The target is the flagellar FliJ protein from Treponema.

Target sequence: MKRFCFSLERVRRLRAFRVRELEVELSKVLAEYGSIDTQIRSIAGEYRARMQDVAPKRGAVFSAASVSAVQDQIDVLQLRREQLLHKQAHLSFTLEQLRERYAHARRAHEALLMLEEKEKTRWREQRLRAEDRACDDLVSARVPGAPSKH

Starting minibinder sequence: MDEVVRRVMRELRRVVRDLRRRYPGIDEEAIDELERDSRREIRLVAEDGDAEAVQEIARNAIDDLRDIARRRR

A model of the two together, with the target as the first chain:
């Protein structure tokens, strides 16, 4: 039996591979984004602890050197947080670009699948017409001397 | 529709020429095969007479060519 062969099978495979590649890349960038988000939350906890260390307390004794040391620690935490937020904004931009590339690759692959179905339908119709002609030929051969139609 | 298809085919040829110039070590057989497949895809879509569909398929074909050129040195 003759099977349907899609004329653009190589293009279908190329586009399917591209979709899979983008899925993998999206997964990797999402994992990195989540890791940075966790680090930002950890720094927020440290920042709050250092702010409590310099908060006014009843009976507490603060030297200028002690306050200055805690303020230096707060400044370092703020710098780290700003660096991580900058990285996270960059990853957010990368994610948006990857999502758009993925959506485009998905649509291109789906368009080819629709074309494949259209070609498959045409192939089925041609096969059915060939079967109908073979059947008509057998009927005509079975009735010798049948009057011709004008 | 014939003018749309001709314009798209000219653009496709121009892109292939530009990629070969930009990437001298490109796999020329792979690019030629993909160009032939892309032209076939465009002609099949053009049978429906939808000019916007033809232009979209041409953009997809150009993206395919650029993608394979970047991967193949």
């Amino acid at each position: 039996m003759k099977r349907f062969c899609f004329s653009l099978e190589r293009v279908r495979r190329l586009r399917a591979f591209r979709v899979r590649e983008l899925e993998v890349e999206l997964s990797k960038v999402l994992a990195e984004y989540g890791s940075i988000d966790t680090q930002i939350r950890s720094i927020a906890g440290e920042y709050r602890a250092r702010m409590q260390d310099v908060a006014p307390k009843r009976g507490a004794v603060f030297s200028a050197a002690s306050v200055s040391a805690v303020q230096d620690q707060i400044d370092v935490l703020q710098l780290r947080r700003e660096q991580l937020l900058h990285k996270q904004a960059h990853l957010s931009f990368t994610l948006e670009q990857l999502r758009e590339r993925y959506a485009h690759a998905r649509r291109a692959h789906e368009a080819l699948l629709m074309l494949e179905e259209k070609e498959k339908t045409r192939w089925r119709e041609q096969r059915l017409r060939a079967e109908d002609r073979a059947c008509d030929d057998l009927v005509s051969a079975r009735v010798p001397g049948a009057p011709s139609k004008h | 529709m014939d003018e749309v298809v001709r314009r798209v085919m000219r653009e496709l040829r121009r892109v292939v020429r530009d990629l070969r110039r930009r990437y001298p070590g490109i796999d020329e057989e792979a690019i030629d095969e993909l160009e032939r497949d892309s032209r076939r895809e465009i002609r099949l879509v053009a049978e429906d007479g939808d000019a916007e569909a033809v232009q979209e398929i041409a953009r997809n074909a150009i993206d395919d060519l650029r993608d394979i050129a970047r991967r193949r040195r």

All structures and binding effects described here are computed predictions, not measurements.

The first variant mutates the binder with D37K, E41Y, D48N and R71K, and predicted binding drops far below that of the starting design, which remains the reference. In the reference, binder D37, E41, D48 and R71 form salt bridges with target R10, R15, K118 and E21, respectively. The variant cannot be placed reliably on the target, perhaps because it removes acids that face a basic surface.

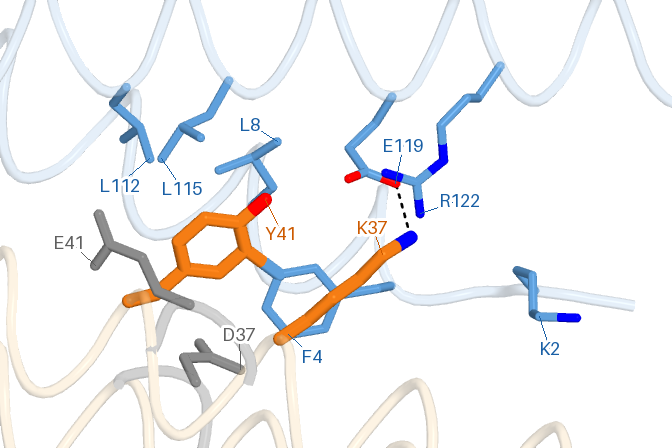
Binder mutations E41Y and D37K with target L8, L112 and L115, showing old side chains in gray, new ones in orange and target residues in blue. In every panel, a dashed line is a polar contact in that particular model; the text counts only contacts that most of the models share.

With E41I alone, affinity probably sinks far below the reference. Binder E41, on helix 2, rests against target L8 and L112 while pairing with R15. Isoleucine cannot keep that salt bridge, which may be essential in this setting, though the model gives no dependable arrangement to inspect.

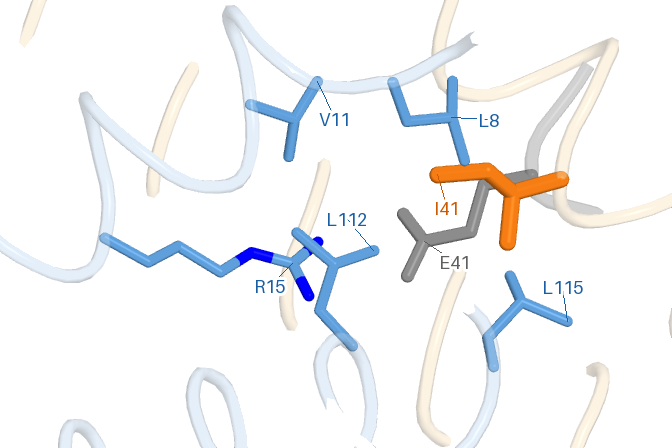
E41I, overlaid on the reference pose, with target L8, V11, R15 and L112.

Combining L34E, E47A, I57V and N60V gives a much weaker predicted binder. In the reference, binder L34 lies against target L14, E47 pairs with target R122, I57 grazes target A111 and N60 meets target A108. The variant's placement is uncertain, and no single mutation can be blamed.

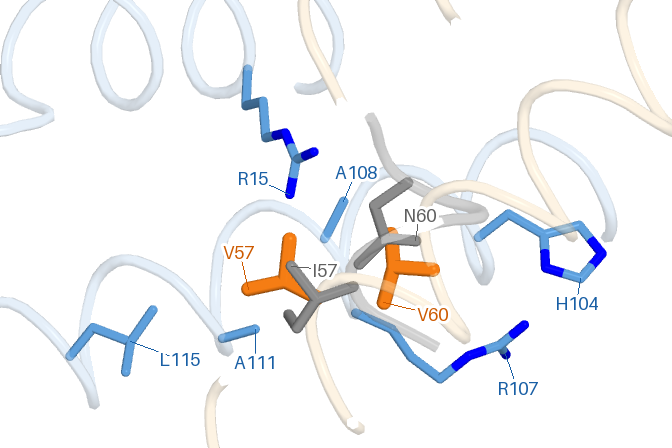
N60V and I57V with target R15, A108 and A111.

The E33Q variant is predicted to bind better and becomes the reference. On helix 2, binder E33 only brushes target R10, whereas Q33 settles against it. The gain may come from closer packing: an acid near an arginine does not necessarily form a salt bridge.

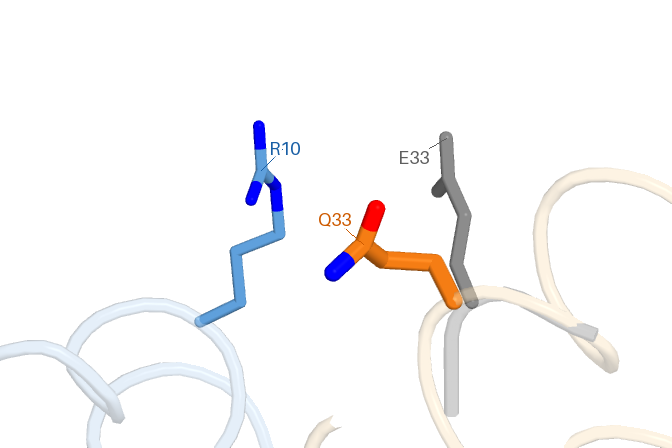
E33Q with target R10.

Next comes E47Q, and modelled binding holds steady, so the reference keeps E47. The binder's salt bridge to target R122 becomes a hydrogen bond, suggesting that a neutral polar partner serves about as well here.

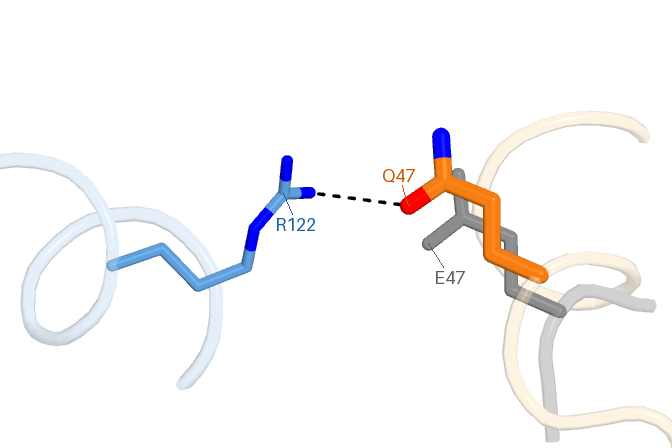
E47Q with target R122.

The D63S variant's expected affinity falls far below the reference. Binder D63, on helix 3, hydrogen-bonds to target H104, while serine finds no lasting partner. Binder D37 and D64 also lose their packing against target L8 and R15, respectively, and binder R71 approaches the like-charged target R18. The cost may therefore reflect a wider shift of the interface.

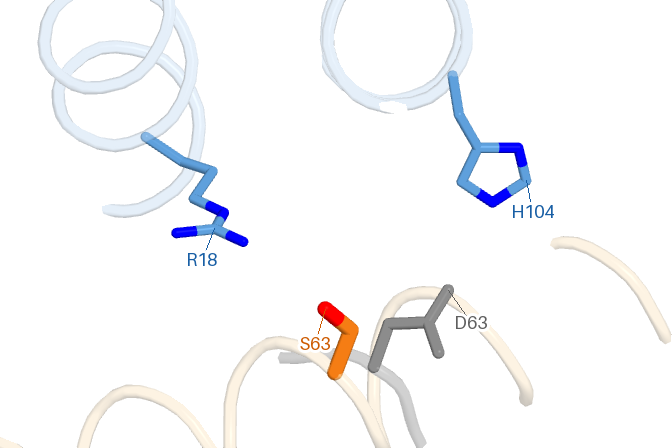
D63S with target R18 and H104.

Built from the reference, the variant with L34A, E41Q, E47R and N60T is predicted to be much the weaker binder. It has no trustworthy bound structure. Plausibly, alanine covers target L14 less well, glutamine gives up the charge pairing with target R15, and arginine repels target R122, but these effects cannot be separated.

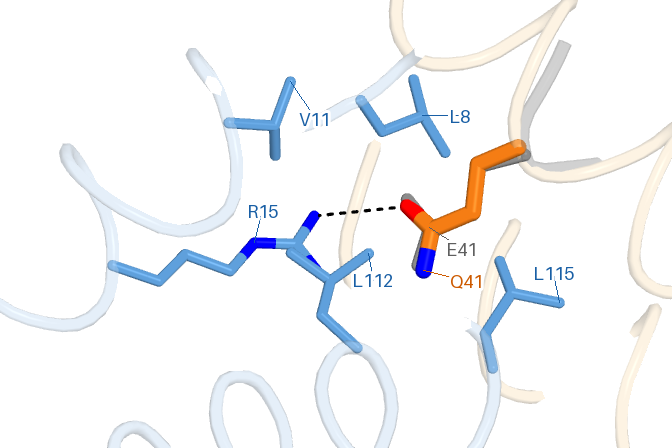
E41Q with target L8, R15 and L112.

The variant carrying D37L, D48R, D64N and R71D binds far worse, according to the model. In the reference, binder D37 lies against target L8 and V11, while salt bridges join D48 to target K118, D64 to target R15 and R18, and R71 to target E21. No clear binding mode emerges, possibly because those paired charges are reversed or removed.

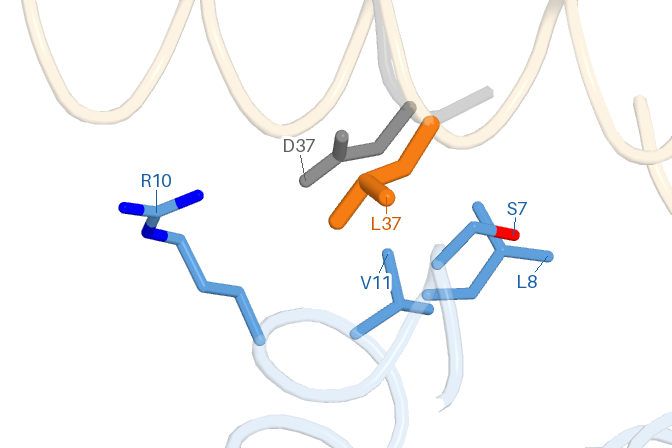
D37L, overlaid on the reference pose, with target S7, L8, R10 and V11.

With Q33M, R40G, E41D and L44R, computed binding drops sharply. Glycine removes the side chain that hydrogen-bonds to target S7, aspartate shortens the reach toward target R15, and arginine replaces a leucine lying against target L115 and E119. Any of these could matter, but the new contacts cannot be determined.

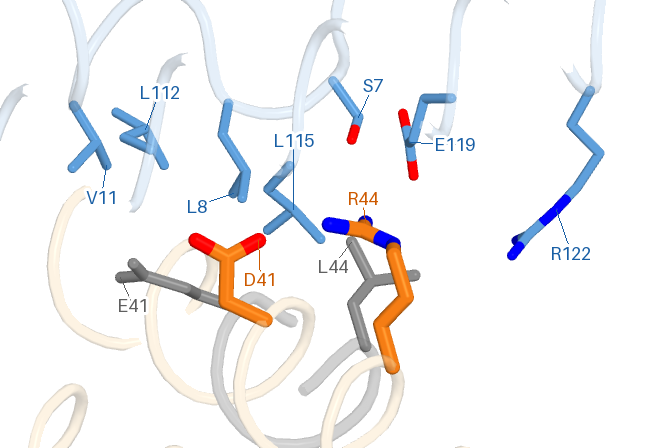
E41D and L44R, overlaid on the reference pose, with target L8, L115 and E119.

Predicted affinity for the Q33R, D37G, E41K and L44M variant lies far below the reference. Its position on the target is unresolved. Positive charges at binder positions 33 and 41 would face target R10 and R15, and glycine may loosen helix 2, so repulsion and lost packing are both plausible causes.

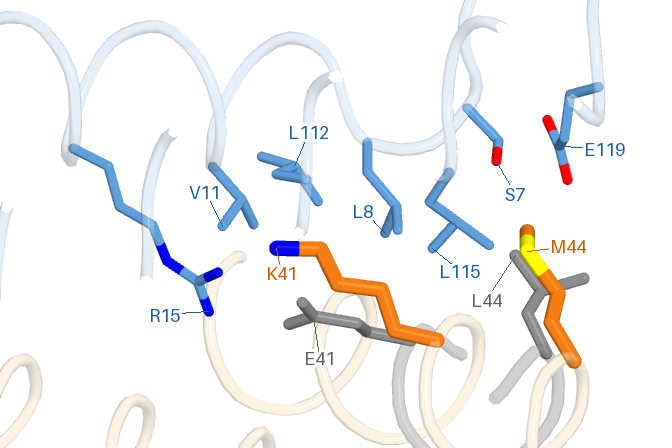
E41K and L44M, overlaid on the reference pose, with target R15, L115 and E119.

Adding R40H and D67F yields a stronger predicted binder, which becomes the reference. Binder H40 keeps the hydrogen bond to target S7 and the contact with L8. On helix 3, F67 trades a salt bridge with target R18 for packing across L14, F17, R18 and E21, while binder D37 loses touch with target L8. An aromatic ring can lie against the carbon stems of charged residues as well as against hydrophobic ones. That may explain the gain, although neither mutation is tested alone.

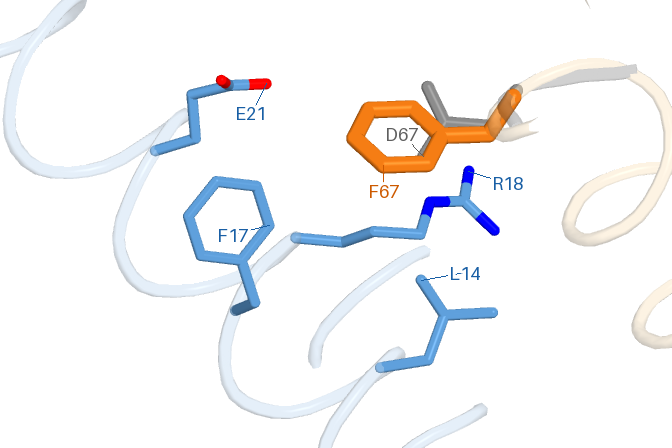
D67F with target L14, F17, R18 and E21.

The variant with E41I, N60D, D63S and I68V is expected to bind better, and all four mutations pass into the reference. Binder I41 nestles among target S7, L8, V11 and L112, while binder D60 takes over the salt bridge to target R15. S63 now hydrogen-bonds to target R18, including through the backbone, and V68 keeps the contact with target L14. Nearby, binder D37 shifts from target V11 to S7, and target L8 gains binder L44 as a neighbour while losing H40.

E41I and D63S each carried a large predicted cost alone in earlier references. A reasonable inference is that D60 satisfies target R15 and frees position 41 to be hydrophobic, while the altered surroundings give serine a partner. A mutation's value can depend on its neighbours.

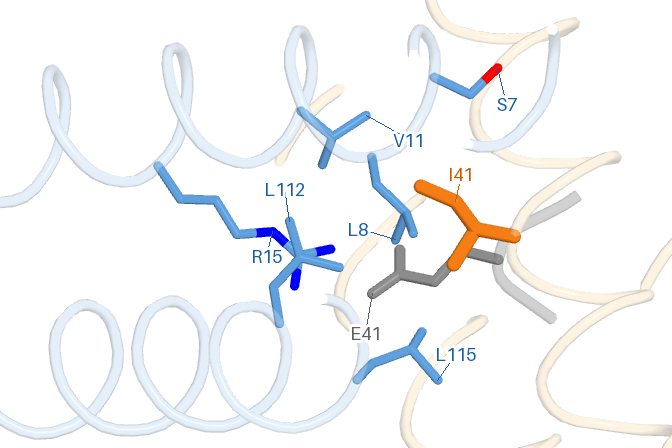
E41I with target S7, L8, V11, R15 and L112.

With I26A and E56Q, modelled binding stays level, and neither is kept. Binder position 26, in a loop, makes no stable target contact either way. Q56 on helix 3 gains packing against target R107, but binder D64 loses its packing against target R15, so the changes may offset each other.

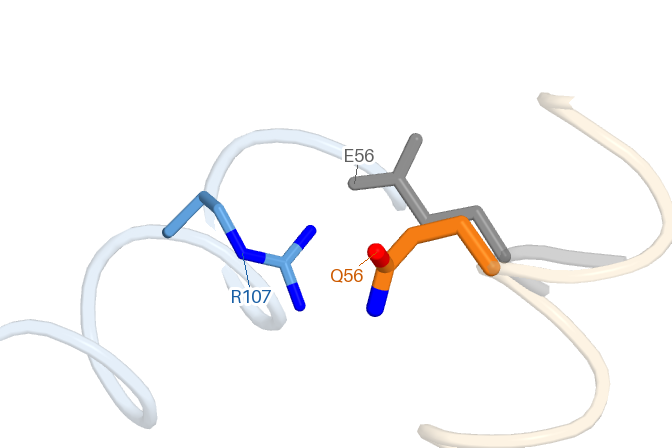
E56Q with target R107.

For L34Q, D48M, D60T and F67P together, computed affinity sinks far below the reference. The mutations remove the acids paired with target K118, R122 and R15 and replace hydrophobic side chains covering target L14. Proline may also disrupt helix 3, but without a reliable complex the causes remain uncertain.

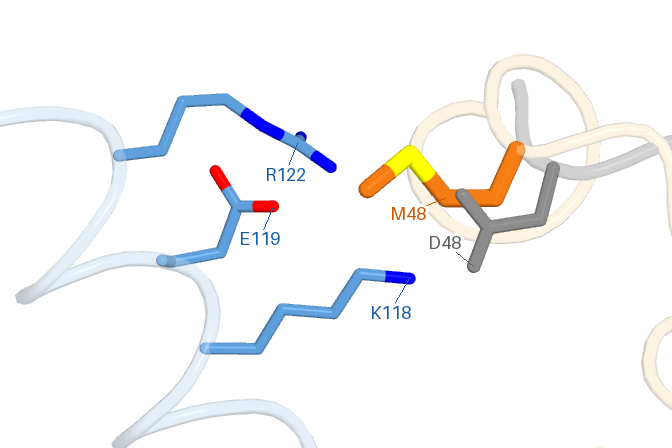
D48M, overlaid on the reference pose, with target K118, E119 and R122.

Introducing E35R, I41E, L44R and S63D makes a weaker predicted binder, so the reference stands. Binder E41 regains the salt bridge to target R15 but packs only against L8. R44 leaves target F4 and L8 for L115 and pairs with E119, at the price of nearing the positive R122. Binder D63 loses the hydrogen bonding to target R18, D48 loses its bridge to target R122, and position 35 stays out of contact. The new charge pairs apparently fail to repay what is lost.

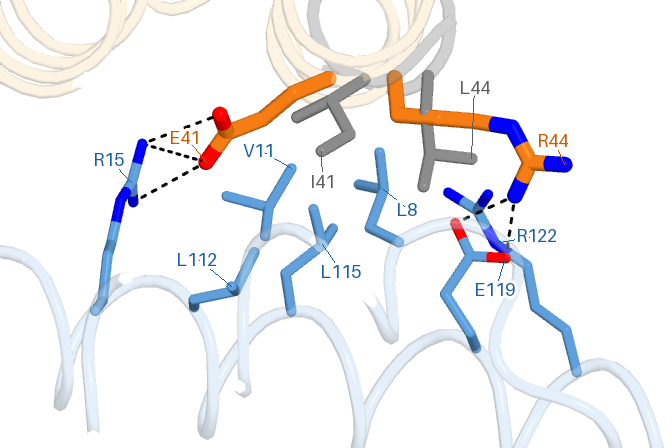
I41E and L44R with target L8, R15, E119 and R122.

The L44M variant is predicted to bind about equally well, and leucine stays. Binder M44 lies against target E119 instead of F4 and L8, apparently exchanging one useful contact surface for another.

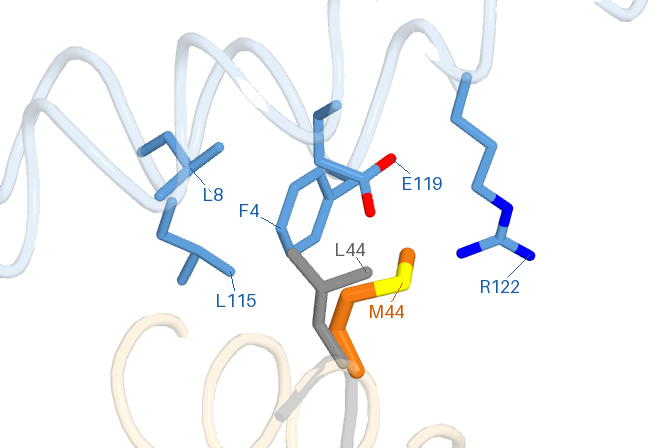
L44M with target F4, L8 and E119.

The best design overall carries E33Q, R40H, E41I, N60D, D63S, D67F and I68V. Its interface is modelled with confidence, and it is predicted to bind far better than the starting design.

Final sequence: MDEVVRRVMRELRRVVRDLRRRYPGIDEEAIDQLERDSRHIIRLVAEDGDAEAVQEIARDAISDLRFVARRRR

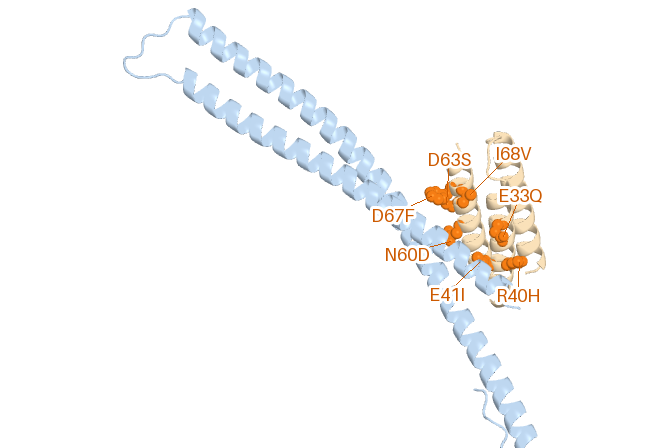
The whole final complex, with the target in pale blue, the binder in pale orange and side chains that differ from the start as orange spheres.

Against FliJ, the predictions favor hydrophobic packing from binder helices 2 and 3, bordered by partners for the target's basic residues. The packing comes from isoleucine at 41 against target L8, V11 and L112, leucine or methionine at 44, and L34, V68 and an aromatic ring at 67 around target L14. Acids at binder positions 37, 48, 60 and 64 engage target R10, K118, R122, R15 and R18. Neutral polar side chains suit other sites: glutamine at 33, histidine at 40 and, in the final surroundings, serine at 63. Position 47 accepts glutamate or glutamine.

The predictions disfavor removing the acid at 41 without supplying another near target R15, as D60 does. They also argue against stripping several interface acids, placing positive charges opposite the target's arginines and lysines, making position 34 small or polar, and putting glycine or proline in the contacting helices, although those cautions rest on variants with several mutations at once.